# Minibinder variants against a Bacillaceae anti-sigma factor antagonist

The starting design was an 87-residue helical minibinder set against the anti-sigma B factor antagonist/stage II sporulation protein AA (anti-sigma F factor antagonist) from Bacillaceae. All structures and binding effects described here were computed, and none was measured.

Target sequence: MLEFEKIKTQRLLFVKCKGDLDIECEEIVHEELIPAMIHEKNVRVDFSNVHFVDSSGMGLLISLVKTLKDKDINITIQNINDDILEVFDLLQIPQIIGSDVLLLES

Starting binder: MSDEEVLELAREFAENFDAAKEELRRDPEFREAFAFAVPLIVQLKRRGRELSEEWILRQVRRLRREMEEFGISIEELRRLLERIRRR

The two are predicted to dock like this:
Amino acid sequence: MLEFEKIKTQRLLFVKCKGDLDIECEEIVHEELIPAMIHEKNVRVDFSNVHFVDSSGMGLLISLVKTLKDKDINITIQNINDDILEVFDLLQIPQIIGSDVLLLES
Amino acid sequence: MSDEEVLELAREFAENFDAAKEELRRDPEFREAFAFAVPLIVQLKRRGRELSEEWILRQVRRLRREMEEFGISIEELRRLLERIRRR
């Protein structure tokens, strides 16, 4: 199950995620994450402890990003591991959400 | 279809991963049909024996349920596998 921690500064909401992003996250994304993010200008999501994203989880991520972008909220996701990045590339996730959303690090 | 059949097919796709990746890039219809399986296949290919059997079985069970919900048959996945193998 996905868990998260929110850390807010004056200019940024930082959200650290832990666990798997899958269909079990639907309630968390819609009832906790989006409501926490919707009133911010800048949101940074950290995937350093996210180890698996399935097809349902990718759908939730796309929906979250699209919702925030529709309200002109800047969202970026950092520390995505190589396994997840390969899934994202194969399924063209950067083309769907915008490549500017993904902060790629070596 | 059974959990064991789904797992066997996922492992076969992982064994033919380079061809599967090329087909995912080339064919939007294949990509849409296969999208729900890609995360498990990538894990099987990249992590292999590092994955616990309990975790694998849980993902296979979810995948089987998604296939049933969206009407994707085991025969459809076998046809896709044979297309990849001919490469």
């Amino acid at each position: 199950m996905l868990e998260f921690e929110k850390i807010k500064t004056q200019r940024l909401l930082f959200v650290k995620c832990k666990g798997d992003l899958d269909i079990e996250c639907e309630e968390i994304v819609h009832e906790e994450l989006i409501p926490a993010m919707i009133h911010e200008k800048n949101v940074r999501v950290d995937f350093s402890n996210v180890h698996f994203v399935d097809s349902s989880g990718m759908g939730l991520l796309i929906s979250l990003v699209k919702t925030l972008k529709d309200k002109d909220i800047n969202i970026t996701i950092q520390n995505i591991n190589d396994d997840i990045l390969e899934v994202f590339d194969l399924l063209q996730i950067p083309q769907i959400i915008g490549s500017d959303v993904l902060l790629l690090e070596s | 279809m059974s959990d064991e059949e789904v797992l066997e097919l996922a492992r076969e796709f992982a064994e033919n991963f380079d061809a599967a990746k090329e087909e995912l890039r080339r064919d939007p219809e294949f990509r849409e049909a296969f999208a729900f399986a890609v995360p498990l296949i990538v894990q099987l290919k990249r992590r292999g024996r590092e994955l616990s059997e309990e975790w694998i079985l849980r993902q296979v069970r979810r995948l089987r349920r998604e296939m049933e919900e969206f009407g994707i048959s085991i025969e459809e996945l076998r046809r896709l596998l044979e297309r990849i193998r001919r490469r």

Binder helices 2 and 3 covered the target's hydrophobic Val87, Leu90 and Leu91 and paired basic side chains with its Asp83 and Glu86. Helix 4 lay along the target loops bearing Phe52 and Asp22. Each variant carried mutations in the binder and was compared with its parent, the best design up to that point.

## Phenylalanine 36 to proline

Phe36, in helix 3, only grazed target Ser55. This variant was predicted to bind more strongly than the parent and replaced it. Pro36 also just brushed Ser55, so the contacts did not explain the gain.

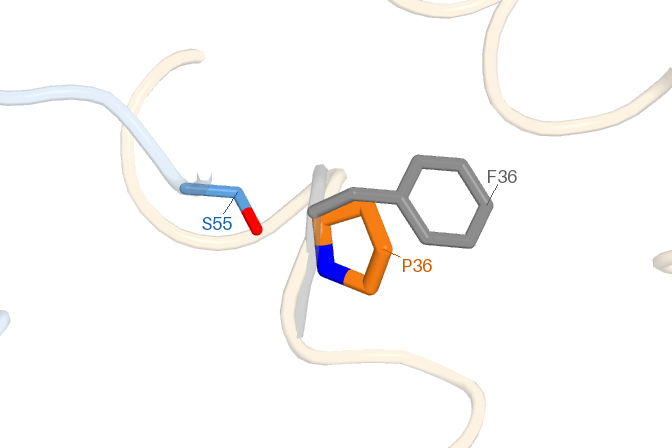
Phenylalanine 36 to proline near target Ser55, with the old side chain gray, the new one orange and target residues blue. Dashes in these pictures mark polar contacts in a single prediction; some don't hold up in repeat predictions, and the text doesn't count them.

## Glutamate 66 to glutamine

In the new parent, Glu66 on helix 4 hydrogen-bonded to target Ser55. The glutamine variant was expected to bind about as well, and the parent stayed. Gln66 made only glancing contact with target Ser55 and Ser56, suggesting that the bond had contributed little.

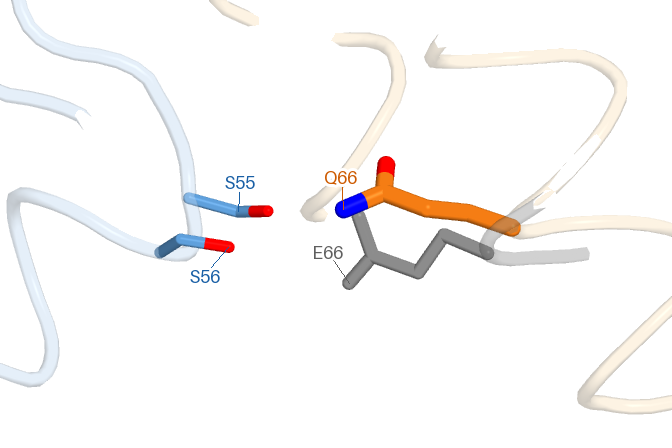
Glutamate 66 to glutamine beside target Ser55 and Ser56.

## Lysine 21 to glutamine, glutamine 43 to isoleucine, arginine 46 to lysine and arginine 47 to methionine

Lys21, Arg46 and Arg47 formed the salt bridges to target Asp83 and Glu86, while Gln43 hydrogen-bonded to Asp83 and leaned on target Phe52. Predicted affinity was severely compromised. No reliable pose emerged, possibly because the acidic patch lost several polar partners at once.

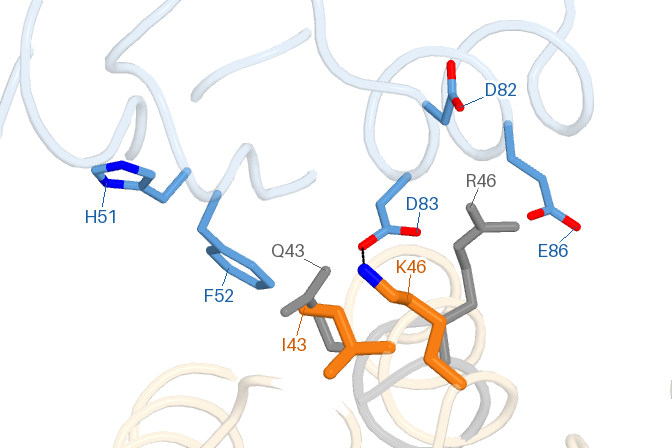
Arginine 46 to lysine and glutamine 43 to isoleucine, with target His51, Phe52, Asp82, Asp83 and Glu86.

## Leucine 57 to arginine

Leu57, in helix 4, had no persistent contact with the target. The variant was modelled as binding about as strongly as the parent, which was kept. Arg57 found no lasting partner either, so the added charge apparently went unused.

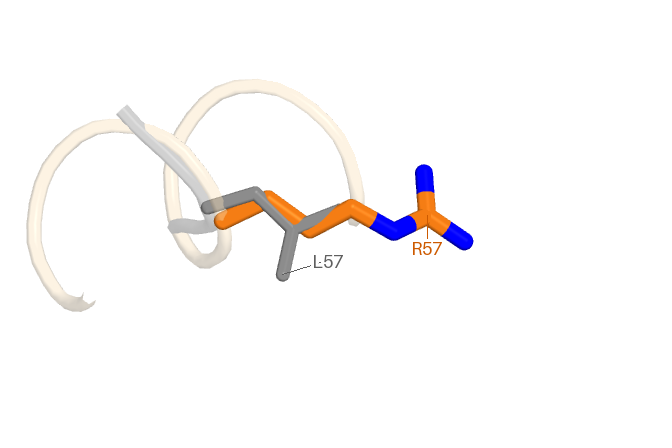
Leucine 57 to arginine, with no target residue near enough to draw.

## Arginine 31 to histidine, valine 42 to isoleucine and arginine 47 to glutamine

Along helix 3, Arg31 lay against target Leu91 and hydrogen-bonded to target Gln92, Val42 touched target Asp83 and Val87, and Arg47 paired with Asp83. This variant was expected to bind far less avidly. His31 lost Gln92, Gln47 offered Asp83 only a neutral hydrogen bond, and Ile42 additionally reached target Glu86. Binder Val38 also slipped off target Leu90. The losses probably outweighed the extra packing.

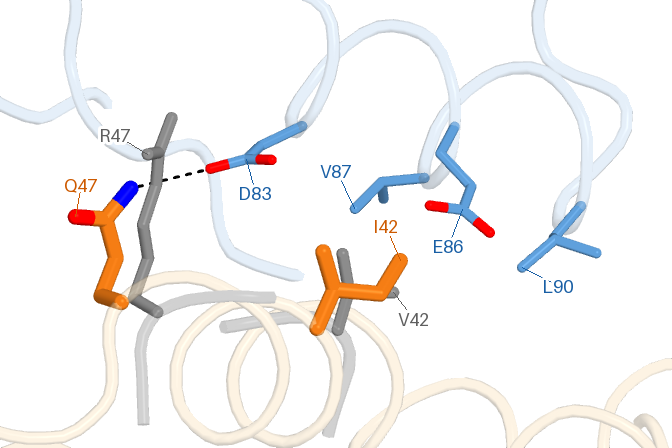
Valine 42 to isoleucine and arginine 47 to glutamine, with target Asp83, Glu86, Val87 and Leu90.

## Lysine 21 to isoleucine, arginine 31 to asparagine and arginine 46 to lysine

Lys21 engaged target Glu86 and Leu90, Arg31 held target Leu91 and Gln92, and Arg46 bridged target Asp83 and Glu86. Computed affinity fell sharply. Lys46 preserved both salt bridges, but Ile21 kept only Leu90, Asn31 had no steady contact, and binder Ala35 left Leu91. Uncovering that end of the hydrophobic patch may have contributed.

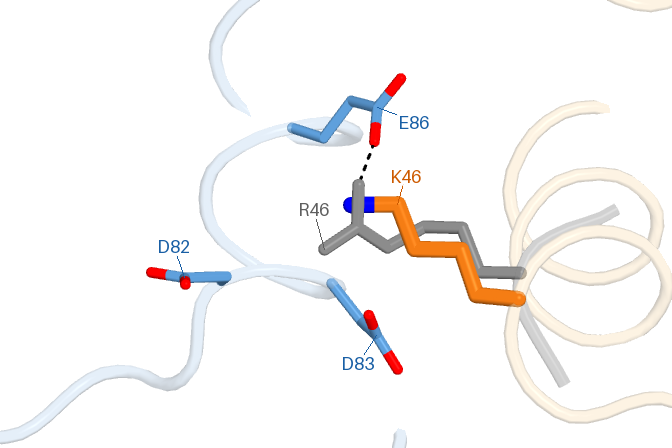
Arginine 46 to lysine beside target Asp82, Asp83 and Glu86.

## Lysine 21 to leucine, leucine 40 to phenylalanine and arginine 46 to leucine

Lys21 and Arg46 both paired with target Glu86, Arg46 also bridged to target Asp83, and Leu40 skimmed target Phe52. This binder was predicted to bind much more weakly than the parent. It could not be placed with confidence, perhaps because leucines cannot balance those carboxylates.

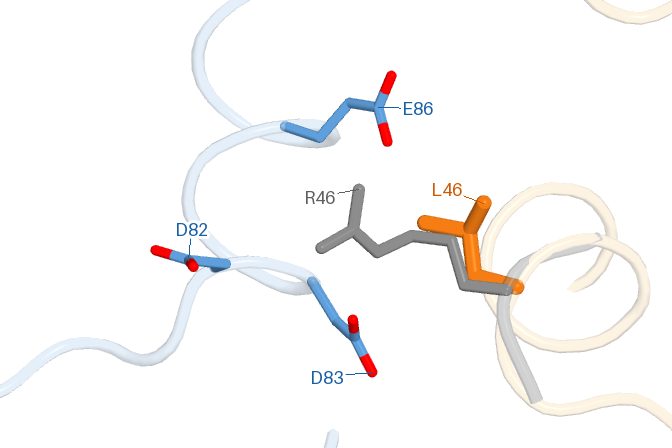
Arginine 46 to leucine, overlaid on the parent's pose, with target Asp82, Asp83 and Glu86.

## Valine 38 to arginine, proline 39 to isoleucine and glutamate 66 to serine

Val38 nestled among target Val87, Leu90 and Leu91, Pro39 met target Phe52, Asp54, Met58 and Val87, and Glu66 bonded to target Ser55. Far less avid binding was expected of this variant. No dependable pose was found. A long, charged side chain in the hydrophobic center was a plausible cause, though it was not tested alone.

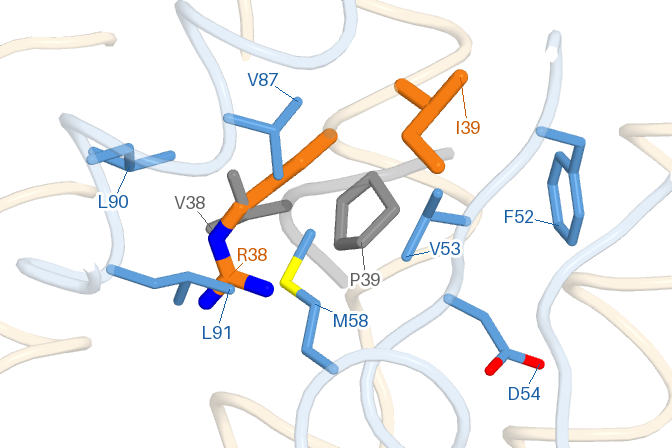
Proline 39 to isoleucine and valine 38 to arginine, with target Phe52, Val53, Asp54, Met58, Val87, Leu90 and Leu91.

## Valine 38 to isoleucine, glutamine 59 to phenylalanine and arginine 62 to lysine

Val38 occupied the hydrophobic patch, while on helix 4 Gln59 rested on target Phe52 and Arg62 paired with target Asp22 and Glu24. Predicted affinity was compromised. Ile38 kept the same partners and Phe59 added target Asp54, but Lys62 held only Asp22, and binder Phe17 and Lys21 lost target Glu86. Weaker charge pairing may have been responsible.

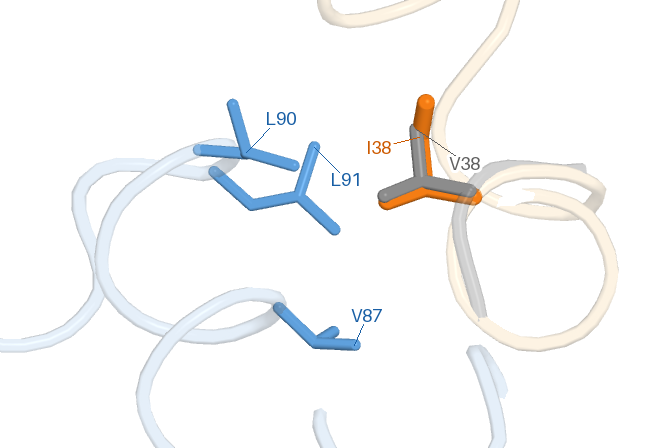
Valine 38 to isoleucine against target Val87, Leu90 and Leu91.

## Phenylalanine 13 to tyrosine, arginine 47 to histidine and glutamate 66 to lysine

Phe13, in helix 1, lay outside the interface, Arg47 paired with target Asp83, and Glu66 bonded to target Ser55. The variant was modelled as binding more strongly and became the parent, with all three mutations. Tyr13 remained out of contact, His47 both packed against and hydrogen-bonded to Asp83, and Lys66 bonded to target Ser56. Trading an acid for a base may have suited this acidic surface, but the contributions could not be separated.

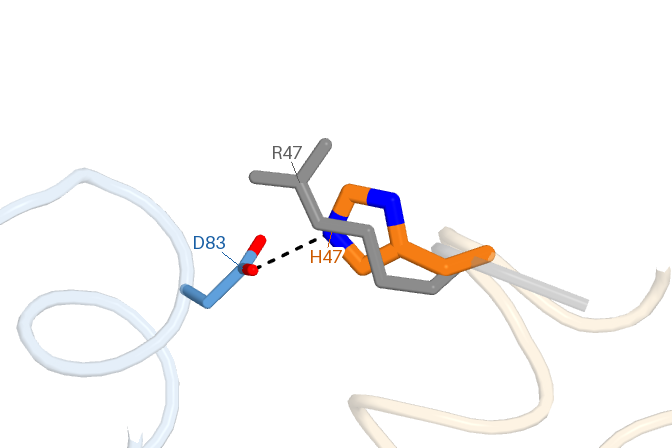
Arginine 47 to histidine beside target Asp83.

## Alanine 20 to leucine, phenylalanine 34 to leucine, glutamine 59 to arginine and arginine 62 to alanine

Ala20 and Phe34 had no steady target contacts, Gln59 touched target Phe52, and Arg62 bridged target Asp22 and Glu24. This variant was expected to bind more avidly, and all four mutations were carried forward. Arg59 stayed on Phe52 while pairing with target Asp20 and Asp22, and the other new residues made no lasting contacts. One side chain now supplied both packing and charge, which may have offset the loss of Arg62's bridges and of binder Lys21's bridge to target Glu86.

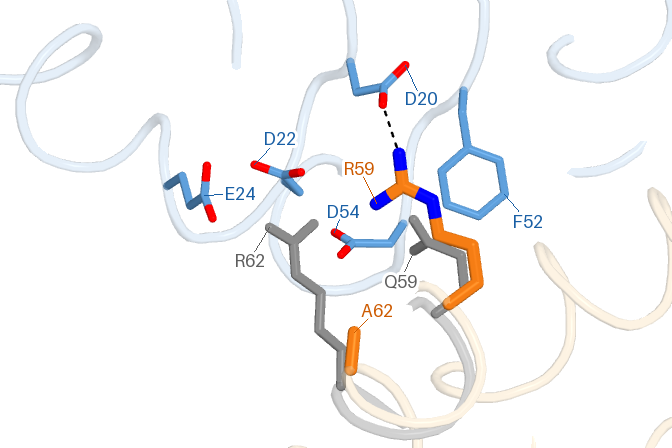
Glutamine 59 to arginine and arginine 62 to alanine, with target Asp20, Asp22, Glu24, Phe52 and Asp54.

## Leucine 40 to phenylalanine, valine 42 to asparagine and arginine 59 to tryptophan

Leu40 grazed target Phe52, Val42 sat on target Val87, and Arg59 engaged target Asp20, Asp22 and Phe52. Computed affinity dropped steeply. Trp59 touched Phe52 and target Asp54 without any salt bridge, Phe40 lost contact, and binder Pro39 and Gln43 left Phe52. Polar Asn42 was probably also a poor match for Val87.

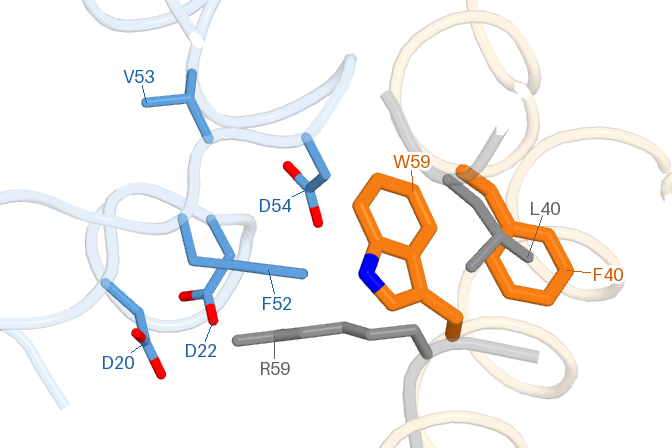
Arginine 59 to tryptophan and leucine 40 to phenylalanine, with target Asp20, Asp22, Phe52, Val53 and Asp54.

## Arginine 59 to methionine

Arg59 combined packing against target Phe52 with salt bridges to target Asp20 and Asp22. This binder was predicted to bind more weakly than the parent. Met59 retained the packing alone, so this single mutation pointed to the value of the charge.

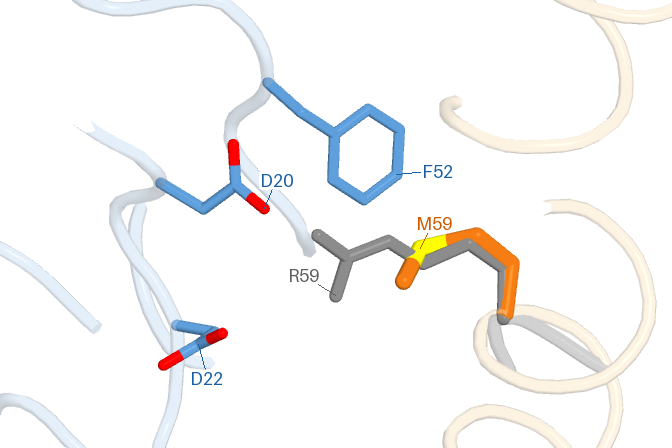
Arginine 59 to methionine beside target Asp20, Asp22 and Phe52.

## Arginine 31 to serine, valine 38 to leucine, arginine 59 to phenylalanine and glutamate 76 to arginine

Arg31 held target Leu91 and Gln92, Val38 covered target Leu90 and Leu91, and Arg59 spanned target Asp20, Asp22 and Phe52. Glu76, in helix 5, lay outside the interface. The variant was expected to bind less avidly. Leu38 kept both leucines and Arg76 found no partner, while Ser31 hardly reached Leu91 and Phe59 kept only Phe52. The missing arginine contacts were the likely cost.

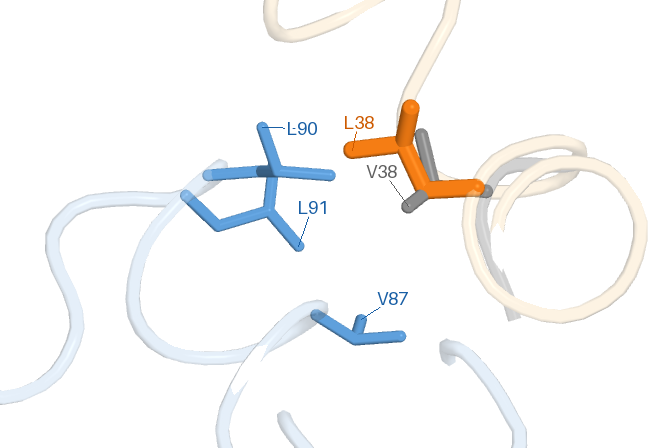
Valine 38 to leucine with target Val87, Leu90 and Leu91.

## Valine 38 to isoleucine

In this parent, Val38 touched target Leu90 and Leu91. Predicted affinity was essentially unaltered, and valine was retained. Ile38 also reached target Val87, but the patch apparently gained little from one more carbon.

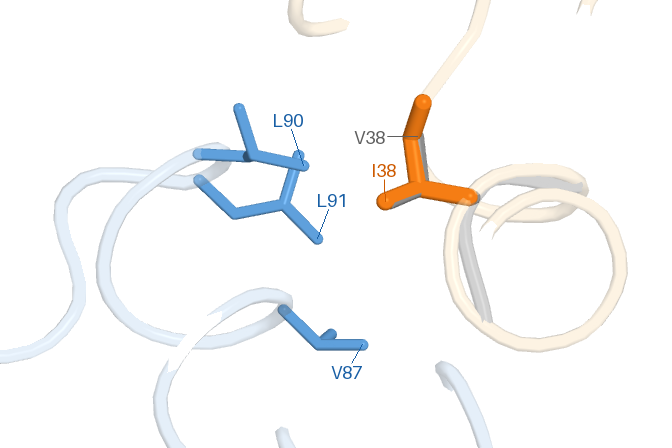
Valine 38 to isoleucine among target Val87, Leu90 and Leu91.

## Valine 38 to leucine, arginine 46 to glutamine, arginine 59 to leucine and lysine 66 to asparagine

Val38 covered target Leu90 and Leu91, Arg46 bridged target Asp83 and Glu86, Arg59 bridged target Asp20 and Asp22, and Lys66 bonded to target Ser56. This binder was modelled as binding more weakly. Leu38 kept its partners, Asn66 hydrogen-bonded to target Asp54, Ser55 and Ser56, and binder Arg58 picked up Asp20. These gains apparently could not replace the salt bridges lost with Gln46 and Leu59.

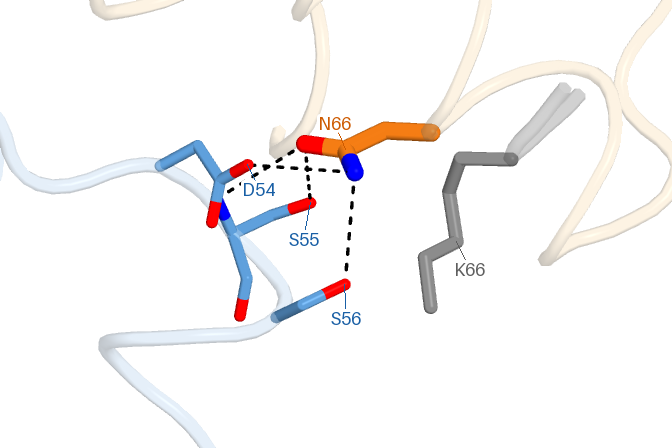
Lysine 66 to asparagine beside target Asp54, Ser55 and Ser56.

## Phenylalanine 17 to leucine, arginine 59 to glutamine and lysine 66 to arginine

Phe17, in helix 2, lay against target Glu86 and Leu90, Arg59 engaged target Asp20, Asp22 and Phe52, and Lys66 bonded to target Ser56. The variant was expected to bind much less avidly. Leu17 fell out of contact, Gln59 kept only Phe52, and Arg66 shifted to target Ser55. Binder Lys21 regained Glu86, but losses on both sides of the interface probably dominated.

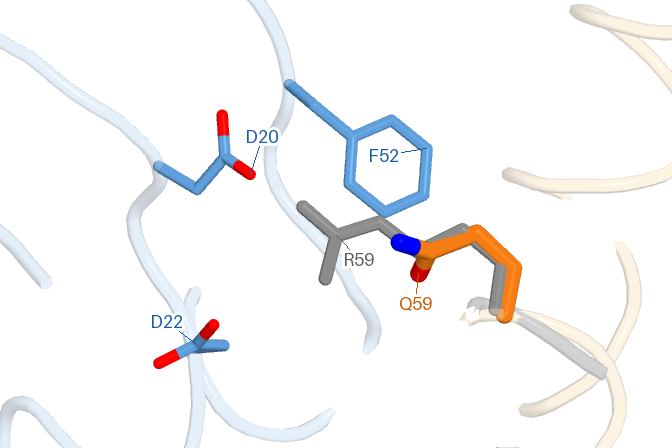
Arginine 59 to glutamine with target Asp20, Asp22 and Phe52.

## Phenylalanine 17 to tyrosine

The Phe17 ring rested on target Glu86 and Leu90. Computed affinity was about the same, so the parent stood. Tyr17 hydrogen-bonded to Glu86 in place of that packing, while binder Arg46 lost its bridge to Glu86, in what looked like an even trade.

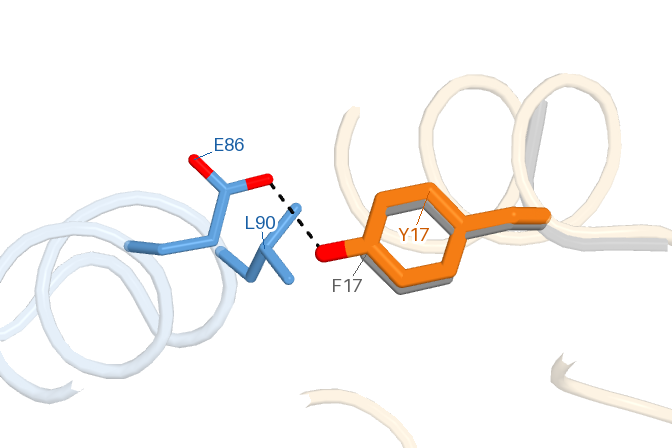
Phenylalanine 17 to tyrosine beside target Glu86 and Leu90.

## The final design and what the target favored

The best design carried Tyr13, Leu20, Leu34, Pro36, His47, Arg59, Ala62 and Lys66. It was predicted to bind far more strongly than the starting design, with a confidently modelled interface.

Final binder: MSDEEVLELAREYAENFDALKEELRRDPEFREALAPAVPLIVQLKRHGRELSEEWILRRVRALRRKMEEFGISIEELRRLLERIRRR

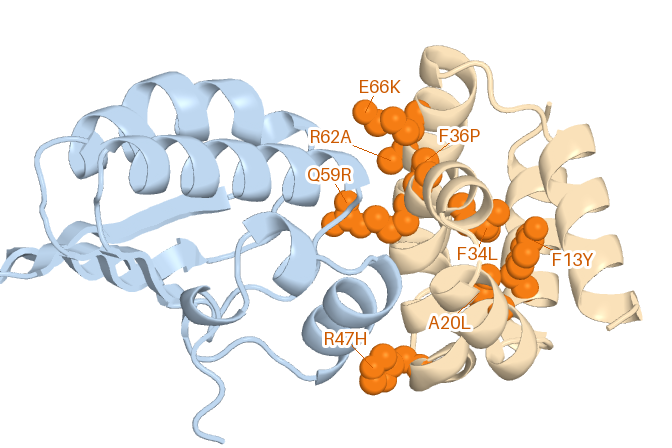
The final complex, with the target pale blue, the binder pale orange and side chains that differ from the start as orange spheres.

The predictions favored a hydrophobic center flanked by basic residues. Binder Phe17, Leu24, Ala35, Val38 and Val42 covered target Val87, Leu90 and Leu91, while binder Pro39, Gln43 and Trp55 lay against target Phe52. Valine or isoleucine served at position 38, and phenylalanine or tyrosine at 17.

The clearest preference was for arginine at binder position 59, reaching target Asp20 and Asp22 while resting on Phe52. The favored designs also kept Arg46 for target Asp83 and Glu86, a hydrogen-bond donor at 47 for Asp83, and Arg31 for target Leu91 and Gln92. Position 66 accepted several polar side chains.

The predictions argued against removing the charge at 46 or 59, shortening Arg31, and putting charged or polar residues at 38 or 42. Apart from position 59, those warnings rested on combined mutations.